# Swapping side chains in a minibinder against GemA

Our target is the bacterial regulatory protein GemA.

Target sequence: MQGSQGKDFARKKDLAIIHAAKKRMGLDDESYRDLLEGVTSKGGTKQGKRSAADLTASERQAVIAEMERLGGQTAPRLKGKRIQPADERAPLLSKVYALLYHLDLSIEYALGILKQMFKDKAPARLEWANSSQLHKLVAALEYHKKRSAAKQ

Starting minibinder: MSEEERIRKRLRRFIRAARRILREVEEGLVDDKKLRKTVIIELSTIEKNLEALIRELRRFGSSPEDRELIREAERALRRVRRALRRLRREARSQ

Predicted starting complex, target first:
């Protein structure tokens, strides 16, 4: 039988924390799922979990800890890609997400721009882009924004 | 939200993005070498995504509304391709 009322409250609380952290970090769904999978794939031989609903209490705590480290600490590694300390990249990622939201554009659009610019060196995930790639992406989106601003 | 509605929403976003840029190209506002290069990148991105999303919607949608959205997207795609050919030609003659 499913656990007690206390377990349900802990689960709901943990999920709320994870969802709030995802929002604060500006993670898109695919990056978020990769983070979950990376954290829950201990030892490298088990397929990790890609949905927060499937996490055990221990796994939720591990995910929360990882998200806290990414948000302001030394960047941990995610599935074969290092996340750099956040000084320059975090503001750039935030700016990209804000521009996409303002312009009603998708992560697909942003990744497509990077693919056109960098071809085989383009990142598969937005958060894996280096600072130079993010600067060029921001520049392209700012051009898009300026062209759209005539109607304001 | 269903898978089909997500595809429709994504497709409509790319169509809107296309129309904004196509208007600028048609109004002659893309006359600078650096801007032309950026617009080529954006339109190439839009082209690939329109092609993919049209293909996906054809898999799922057979309603008159879906067919009309596909036709709208195909019209946008033809305009995007025409604009890309023109801009790439202009870029070579610089």

Every structure and binding effect here is a computed prediction and could be mistaken.

## I46→A

We begin in the binder's second helix, where I46 rests against the target's Y109, and shorten it to alanine. The variant ranks lower than the starting design, so we keep the isoleucine.

The prediction no longer settles on a reliable pose, which leaves us no new contacts to inspect. A reasonable guess is that alanine's single methyl group cannot cover the tyrosine ring as the larger side chain does.

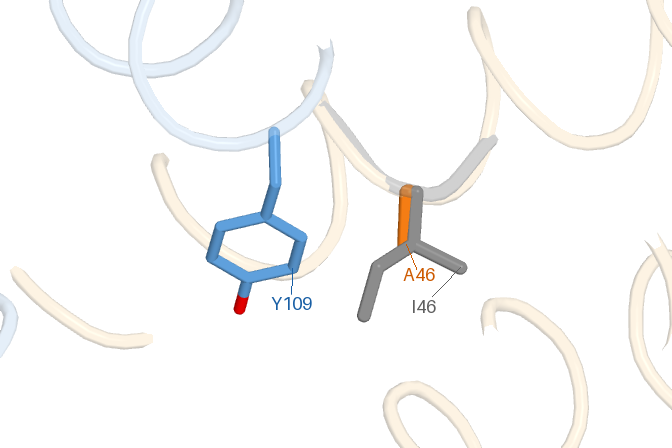
I46→A is overlaid on the earlier pose beside Y109, with the old side chain gray, the new one orange and the target blue. These views use one predicted model apiece and draw its polar contacts as dashes; only those that persist from model to model count as bonds in the text.

## R16→Q

Over in the first helix, the binder's R16 forms a salt bridge with D104, in a loop of the target. This step replaces it with neutral glutamine. The ranking is essentially unchanged, and R16 stays.

Glutamine makes no lasting contact with the target, so the bridge appears dispensable. Perhaps that is because the binder's R13 also pairs with D104.

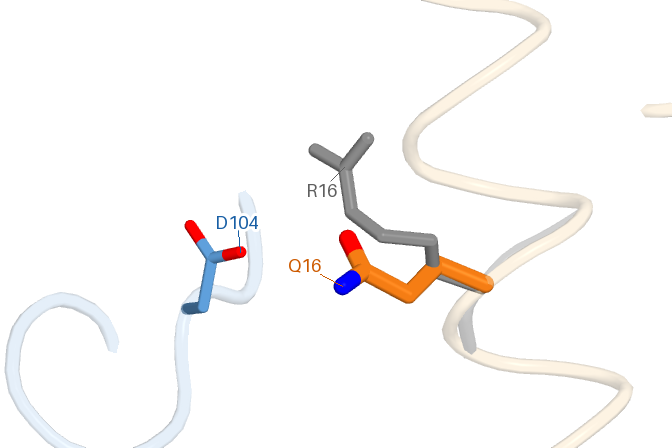
R16→Q is shown in overlay with the target's D104.

## R10→L

R10, also in the binder's first helix, makes a salt bridge with the target's E108. We swap it for leucine, which has no charge. The variant outperforms the start in silico by a wide margin and becomes the best design so far.

Leucine lies against E108, while the binder's R6, one turn away, takes up the salt bridge. The binder's R13 also gains a hydrogen bond to the backbone of the target's L105 and a contact with S106. Remember that glutamate has a nonpolar stem beneath its charged tip. The likely benefit is that leucine covers the stem while another residue satisfies the charge.

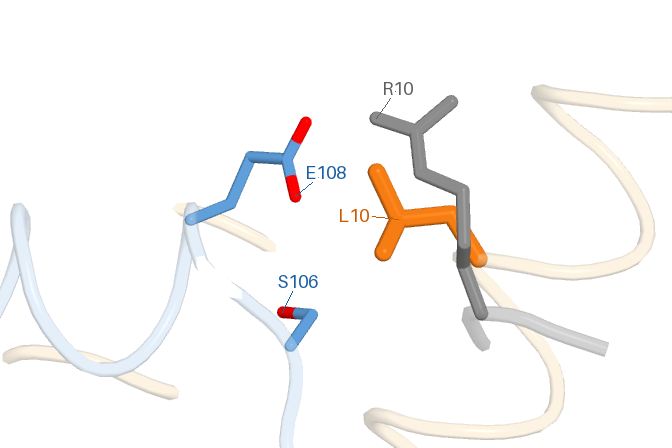
R10→L is shown with the target's S106 and E108.

## R20→M

Farther along that helix, the binder's R20 donates a hydrogen bond to the backbone of the target's L103. Now we try methionine, which is long and flexible but nonpolar. This swap is predicted to diminish binding, and we leave it behind.

Methionine settles against the target's H144 and S148, but cannot supply the hydrogen bond. Meanwhile, the binder's R13 loses its contacts with L105 and S106 and sits near the target's R69, another positive charge. The cost may come from this wider rearrangement as much as from the missing bond.

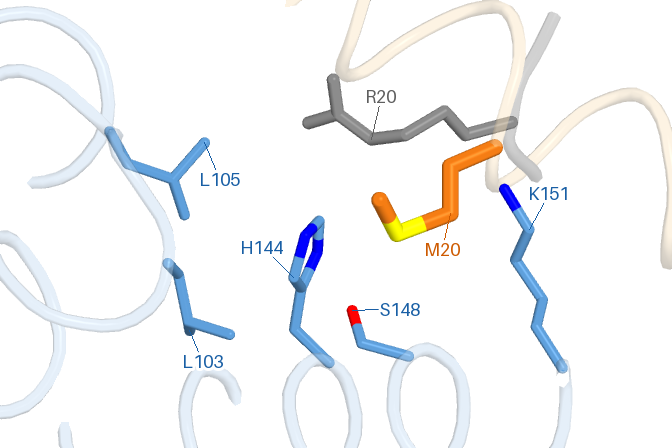
R20→M is shown with the target's L103, L105, H144, S148 and K151.

## T45→A

In the binder's second helix, T45 touches the target's Y109 and G112 and hydrogen-bonds to the backbone of G112 and I113. Alanine removes its hydroxyl and a methyl group. The swap is expected to help, and it joins L10 in the best design so far.

A45 fits against G112 and I113, and the binder's A17 now reaches Y109. Glycine has no side chain, so it leaves a flat patch on the target helix. A small residue probably lets the binder sit more snugly there, and alanine's preference for helices may add to the gain.

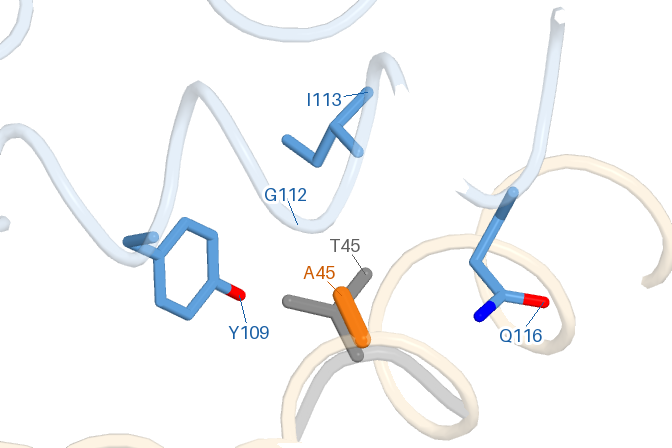
T45→A is shown with the target's Y109, G112, I113 and Q116.

## E24→H

Back in the binder's first helix, E24 lies along the target's R147 and forms a salt bridge with it. We put histidine in its place. The design ranks far lower, so we retain the glutamate.

No dependable pose emerges. Histidine is usually neutral, and the simplest reading is that R147 needs a negative partner here.

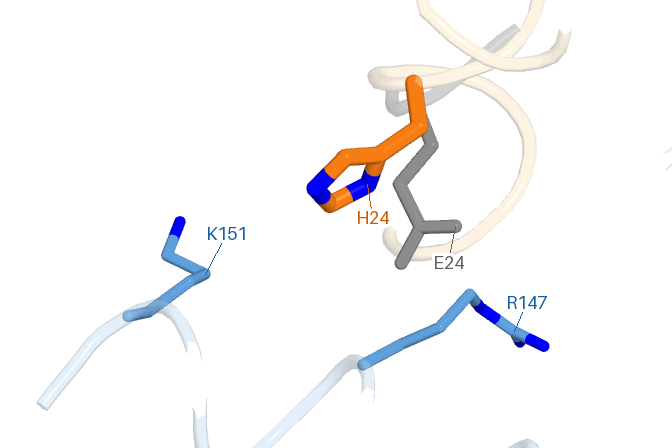
E24→H is overlaid on the earlier pose, with the target's R147 and K151.

## K9→E

The binder's K9 sits in the first helix and has no consistent contact with the target. Glutamate reverses its charge. Predicted binding hardly moves, and the swap is not carried forward.

E9 makes no lasting contact either, which presumably explains why its charge matters so little.

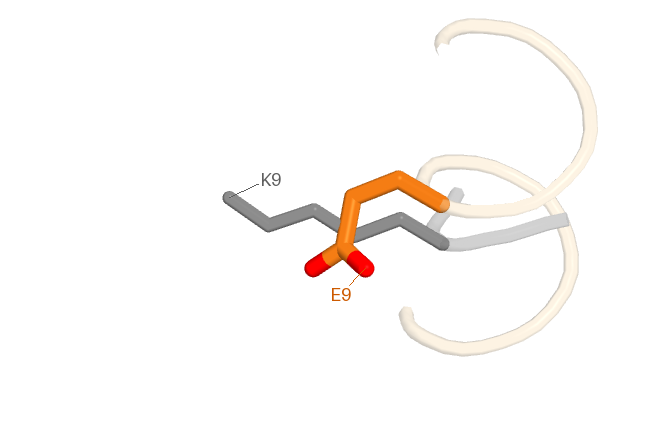
K9→E is shown with no target residue close enough to be drawn.

## F14→L

F14, in the binder's first helix, presses against the target's E108 and Y109. Leucine keeps the position hydrophobic but removes the aromatic ring. This is expected to hurt binding badly, and F14 stays.

Leucine only grazes Y109, and the binder's A17 and E42 lose their contacts with that tyrosine too. The binder's N49 gains a hydrogen bond to the backbone of E108, evidently too little to compensate. The broad ring of phenylalanine seems to seat this whole part of the interface.

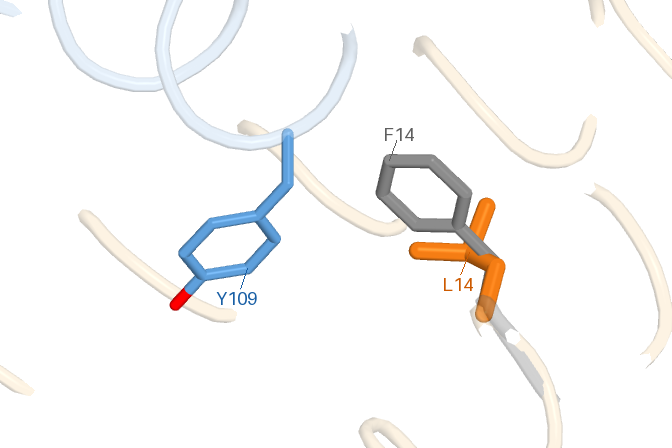
F14→L is shown in overlay with the target's Y109.

## E24→R

We return to the binder's E24, the salt-bridge partner of the target's R147, and try arginine. The variant underperforms severely in silico and is dropped.

Its placement on the target is uncertain. A positive charge would face R147, with the target's K151 nearby, so repulsion is plausible. But histidine also ranks far lower, suggesting that losing the acid may be enough.

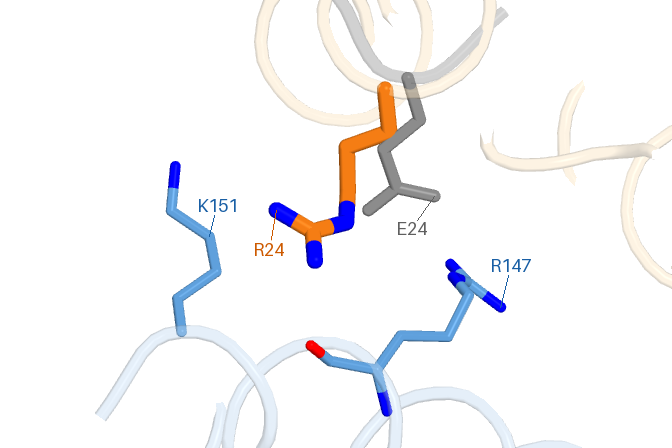
E24→R is overlaid on the earlier pose, with the target's R147 and K151.

## D32→M

D32 lies in a loop of the binder and just brushes the target's Y143. Here we substitute methionine. The two designs rank about level, so the aspartate remains.

Methionine can lie well against an aromatic ring, but this one finds no stable contact. The position is probably too peripheral for extra hydrophobic surface to count.

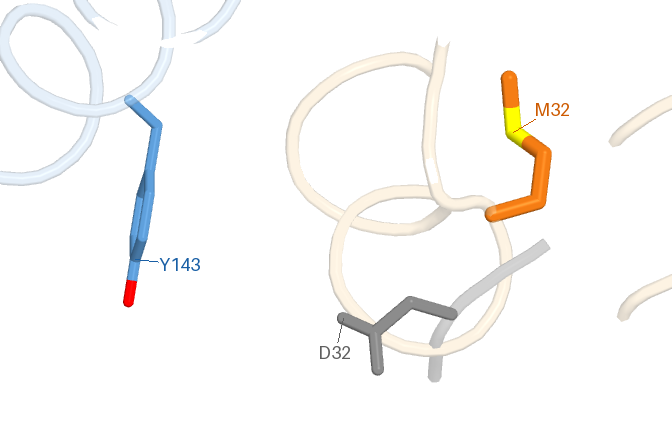
D32→M is shown with the target's Y143.

## K48→S

The binder's K48, in the second helix, makes only glancing contact with the target's Q116. We shorten it to serine. The swap is predicted to be neutral, and we do not adopt it.

Serine forms a hydrogen bond with Q116, while the binder's R20 loses its bond to the L103 backbone. The two changes may cancel, or neither may be worth much, since exposed polar groups can bond to water instead.

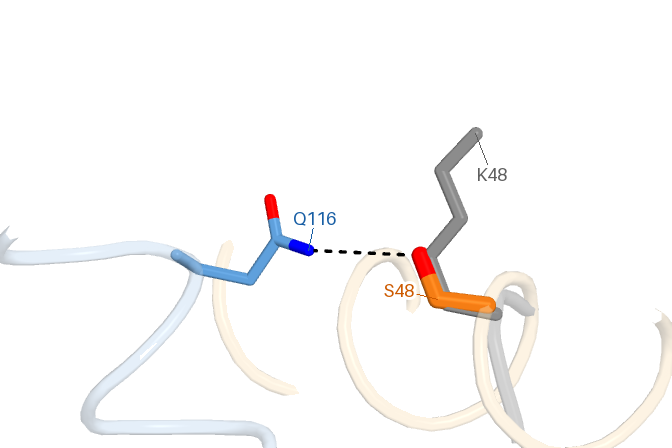
K48→S is shown with the target's Q116.

## R6→K

Near the start of the binder's first helix, R6 now holds the salt bridge with the target's E108. Lysine keeps the positive charge on a somewhat shorter side chain. The ranking stays much the same, and we keep R6.

Lysine does not maintain contact with the target. That refines our reading of R10→L: its predicted gain probably owes more to the leucine's fit, or to the accompanying shifts, than to this replacement bridge.

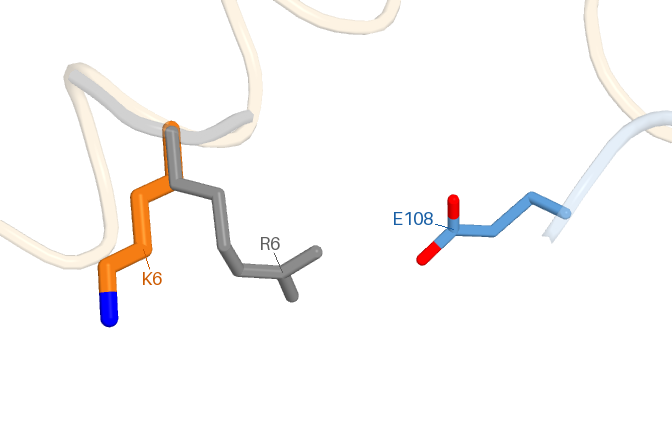
R6→K is shown with the target's E108.

## I41→V

I41, in the binder's second helix, sits against the target's hydrophobic I113 and M117. Valine is one carbon smaller. We see no appreciable change in silico, and I41 stays.

Valine reaches both partners, although the binder's T38 loses its contact with the target's Y143. Either branched, nonpolar side chain appears adequate for this patch.

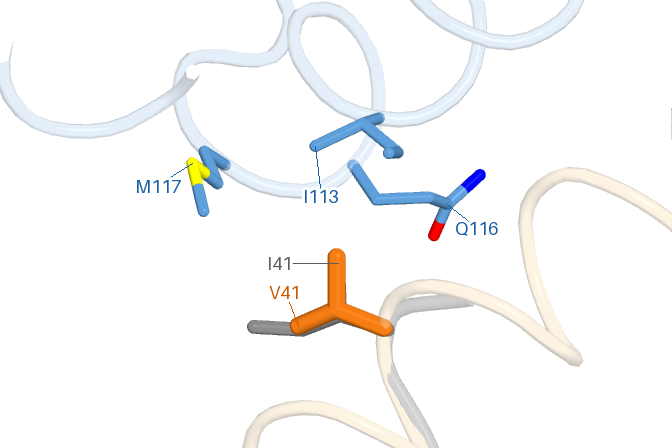
I41→V is shown with the target's I113, Q116 and M117.

## R16→N

We revisit the binder's R16 and its salt bridge with the target's D104, this time with asparagine. The variant ranks alongside the best design so far, which remains as it is.

Asparagine has no persistent partner on the target, while elsewhere the binder's V39 picks up a contact with the target's R147. With both amides tolerated, the bridge from position 16 looks optional.

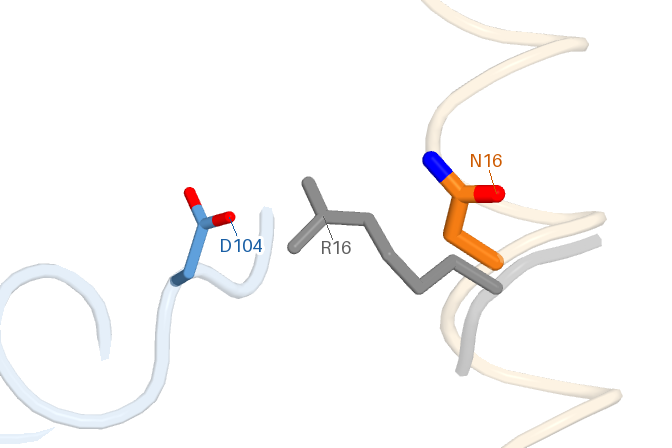
R16→N is shown with the target's D104.

## E24→N

Now asparagine replaces the binder's E24, which pairs with the target's R147. It is shorter and uncharged, but can still form hydrogen bonds. The prediction is a steep loss of binding, and we discard the swap.

Once again the pose is unresolved. Histidine, arginine and asparagine differ in size and shape, yet all lack a negative charge, which points to the salt bridge as the feature that matters.

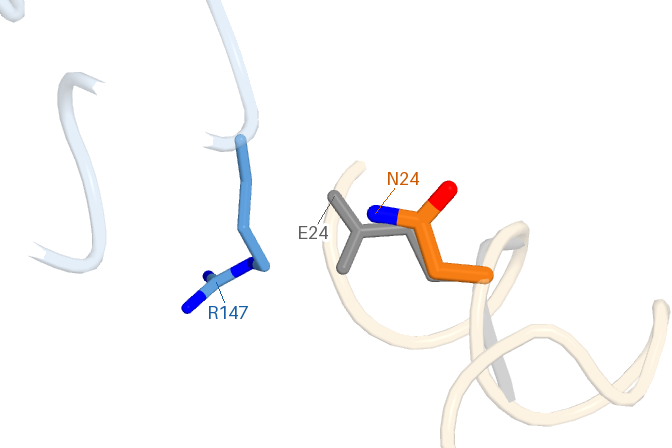
E24→N is overlaid on the earlier pose, with the target's R147.

## F14→I

The binder's F14 covers the target's E108 and Y109, and this step tries isoleucine there. It ranks far below the best design so far, so phenylalanine keeps its place.

Like leucine, isoleucine scarcely reaches Y109, and the binder's A17 loses its contact with that ring. Hydrophobicity alone seems insufficient; the site probably needs the reach and flat face of phenylalanine.

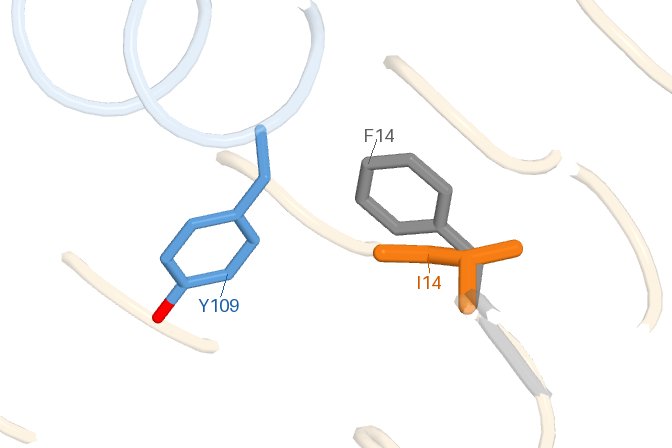
F14→I is shown in overlay with the target's Y109.

## I21→D

At this point I21, in the binder's first helix, only skims the target's Y109, H144 and R147. We exchange it for aspartate, which is small and negative. The swap is predicted to boost binding, and we carry it forward with L10 and A45.

D21 forms a salt bridge with R147, joining the binder's E24 and E42 around that arginine. The binder's R13 gains close contacts with the target's D104 and L105. Some packing is lost, between the binder's A17, E24 and I41 and the target's Y109, R147 and M117 respectively. Even so, a charge partner seems to suit this spot better than a loosely fitting hydrophobic group.

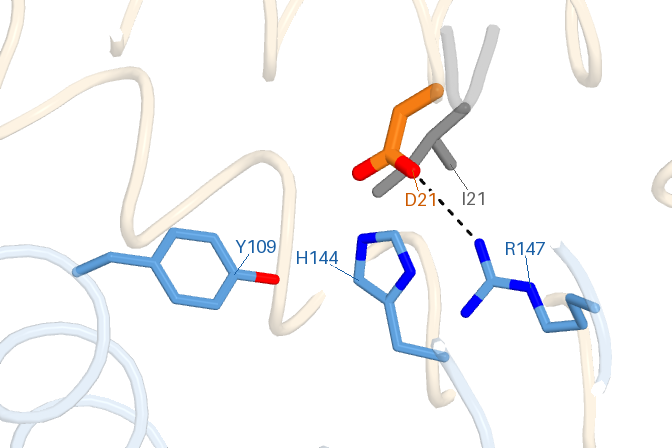
I21→D is shown with the target's Y109, H144 and R147.

## E42→I

From the binder's second helix, E42 touches the target's I113 and makes a salt bridge with R147. Isoleucine offers a nonpolar surface in place of the charge. The variant underperforms by a large margin in silico, and we keep E42.

There is no trustworthy pose to examine. The likely problem is the lost salt bridge, which D21 and E24 apparently cannot make up for, though a poor fit of the branched side chain could also contribute.

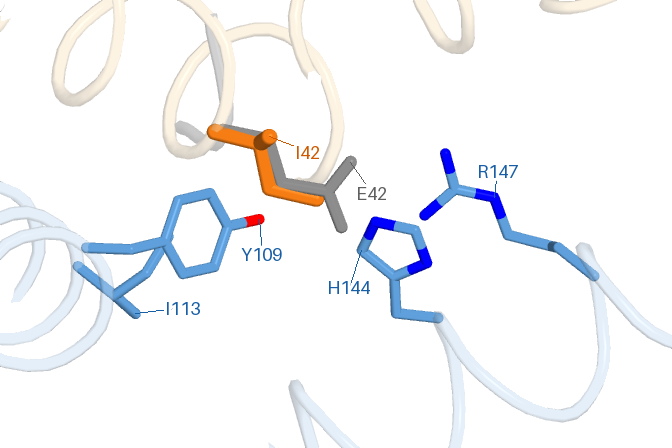
E42→I is overlaid on the earlier pose, with the target's Y109, I113, H144 and R147.

## What GemA wants from a binder

The best design overall carries R10→L + I21→D + T45→A. It ranks far higher than the start, and its interface is predicted with confidence.

Final sequence: MSEEERIRKLLRRFIRAARRDLREVEEGLVDDKKLRKTVIIELSAIEKNLEALIRELRRFGSSPEDRELIREAERALRRVRRALRRLRREARSQ

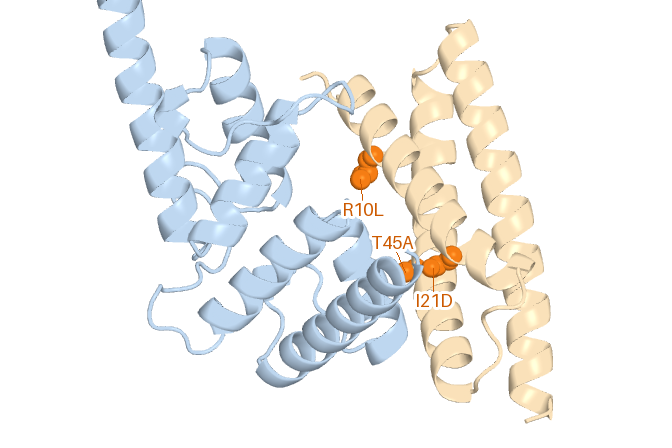
The final complex shows the target in pale blue and the binder in pale orange, with the side chains of R10→L + I21→D + T45→A as orange spheres.

The predictions favor acidic side chains around the target's R147, supplied by the binder's D21, E24 and E42. They also favor close nonpolar packing along the target helix from E108 to I113. On the binder, that means leucine at 10 against E108, an aromatic ring at 14 and a bulky hydrophobic residue at 46 against Y109, and a small alanine at 45 over G112. Position 41 accepts isoleucine or valine against I113.

Arginine is preferred to methionine at binder position 20, beside the target's L103 backbone. The swaps tried at 6, 9, 16, 32 and 48 make little predicted difference, even where a salt bridge disappears. What the predictions warn against most strongly is removing the acid at 24 or 42, or trading the ring at 14 for a smaller aliphatic side chain.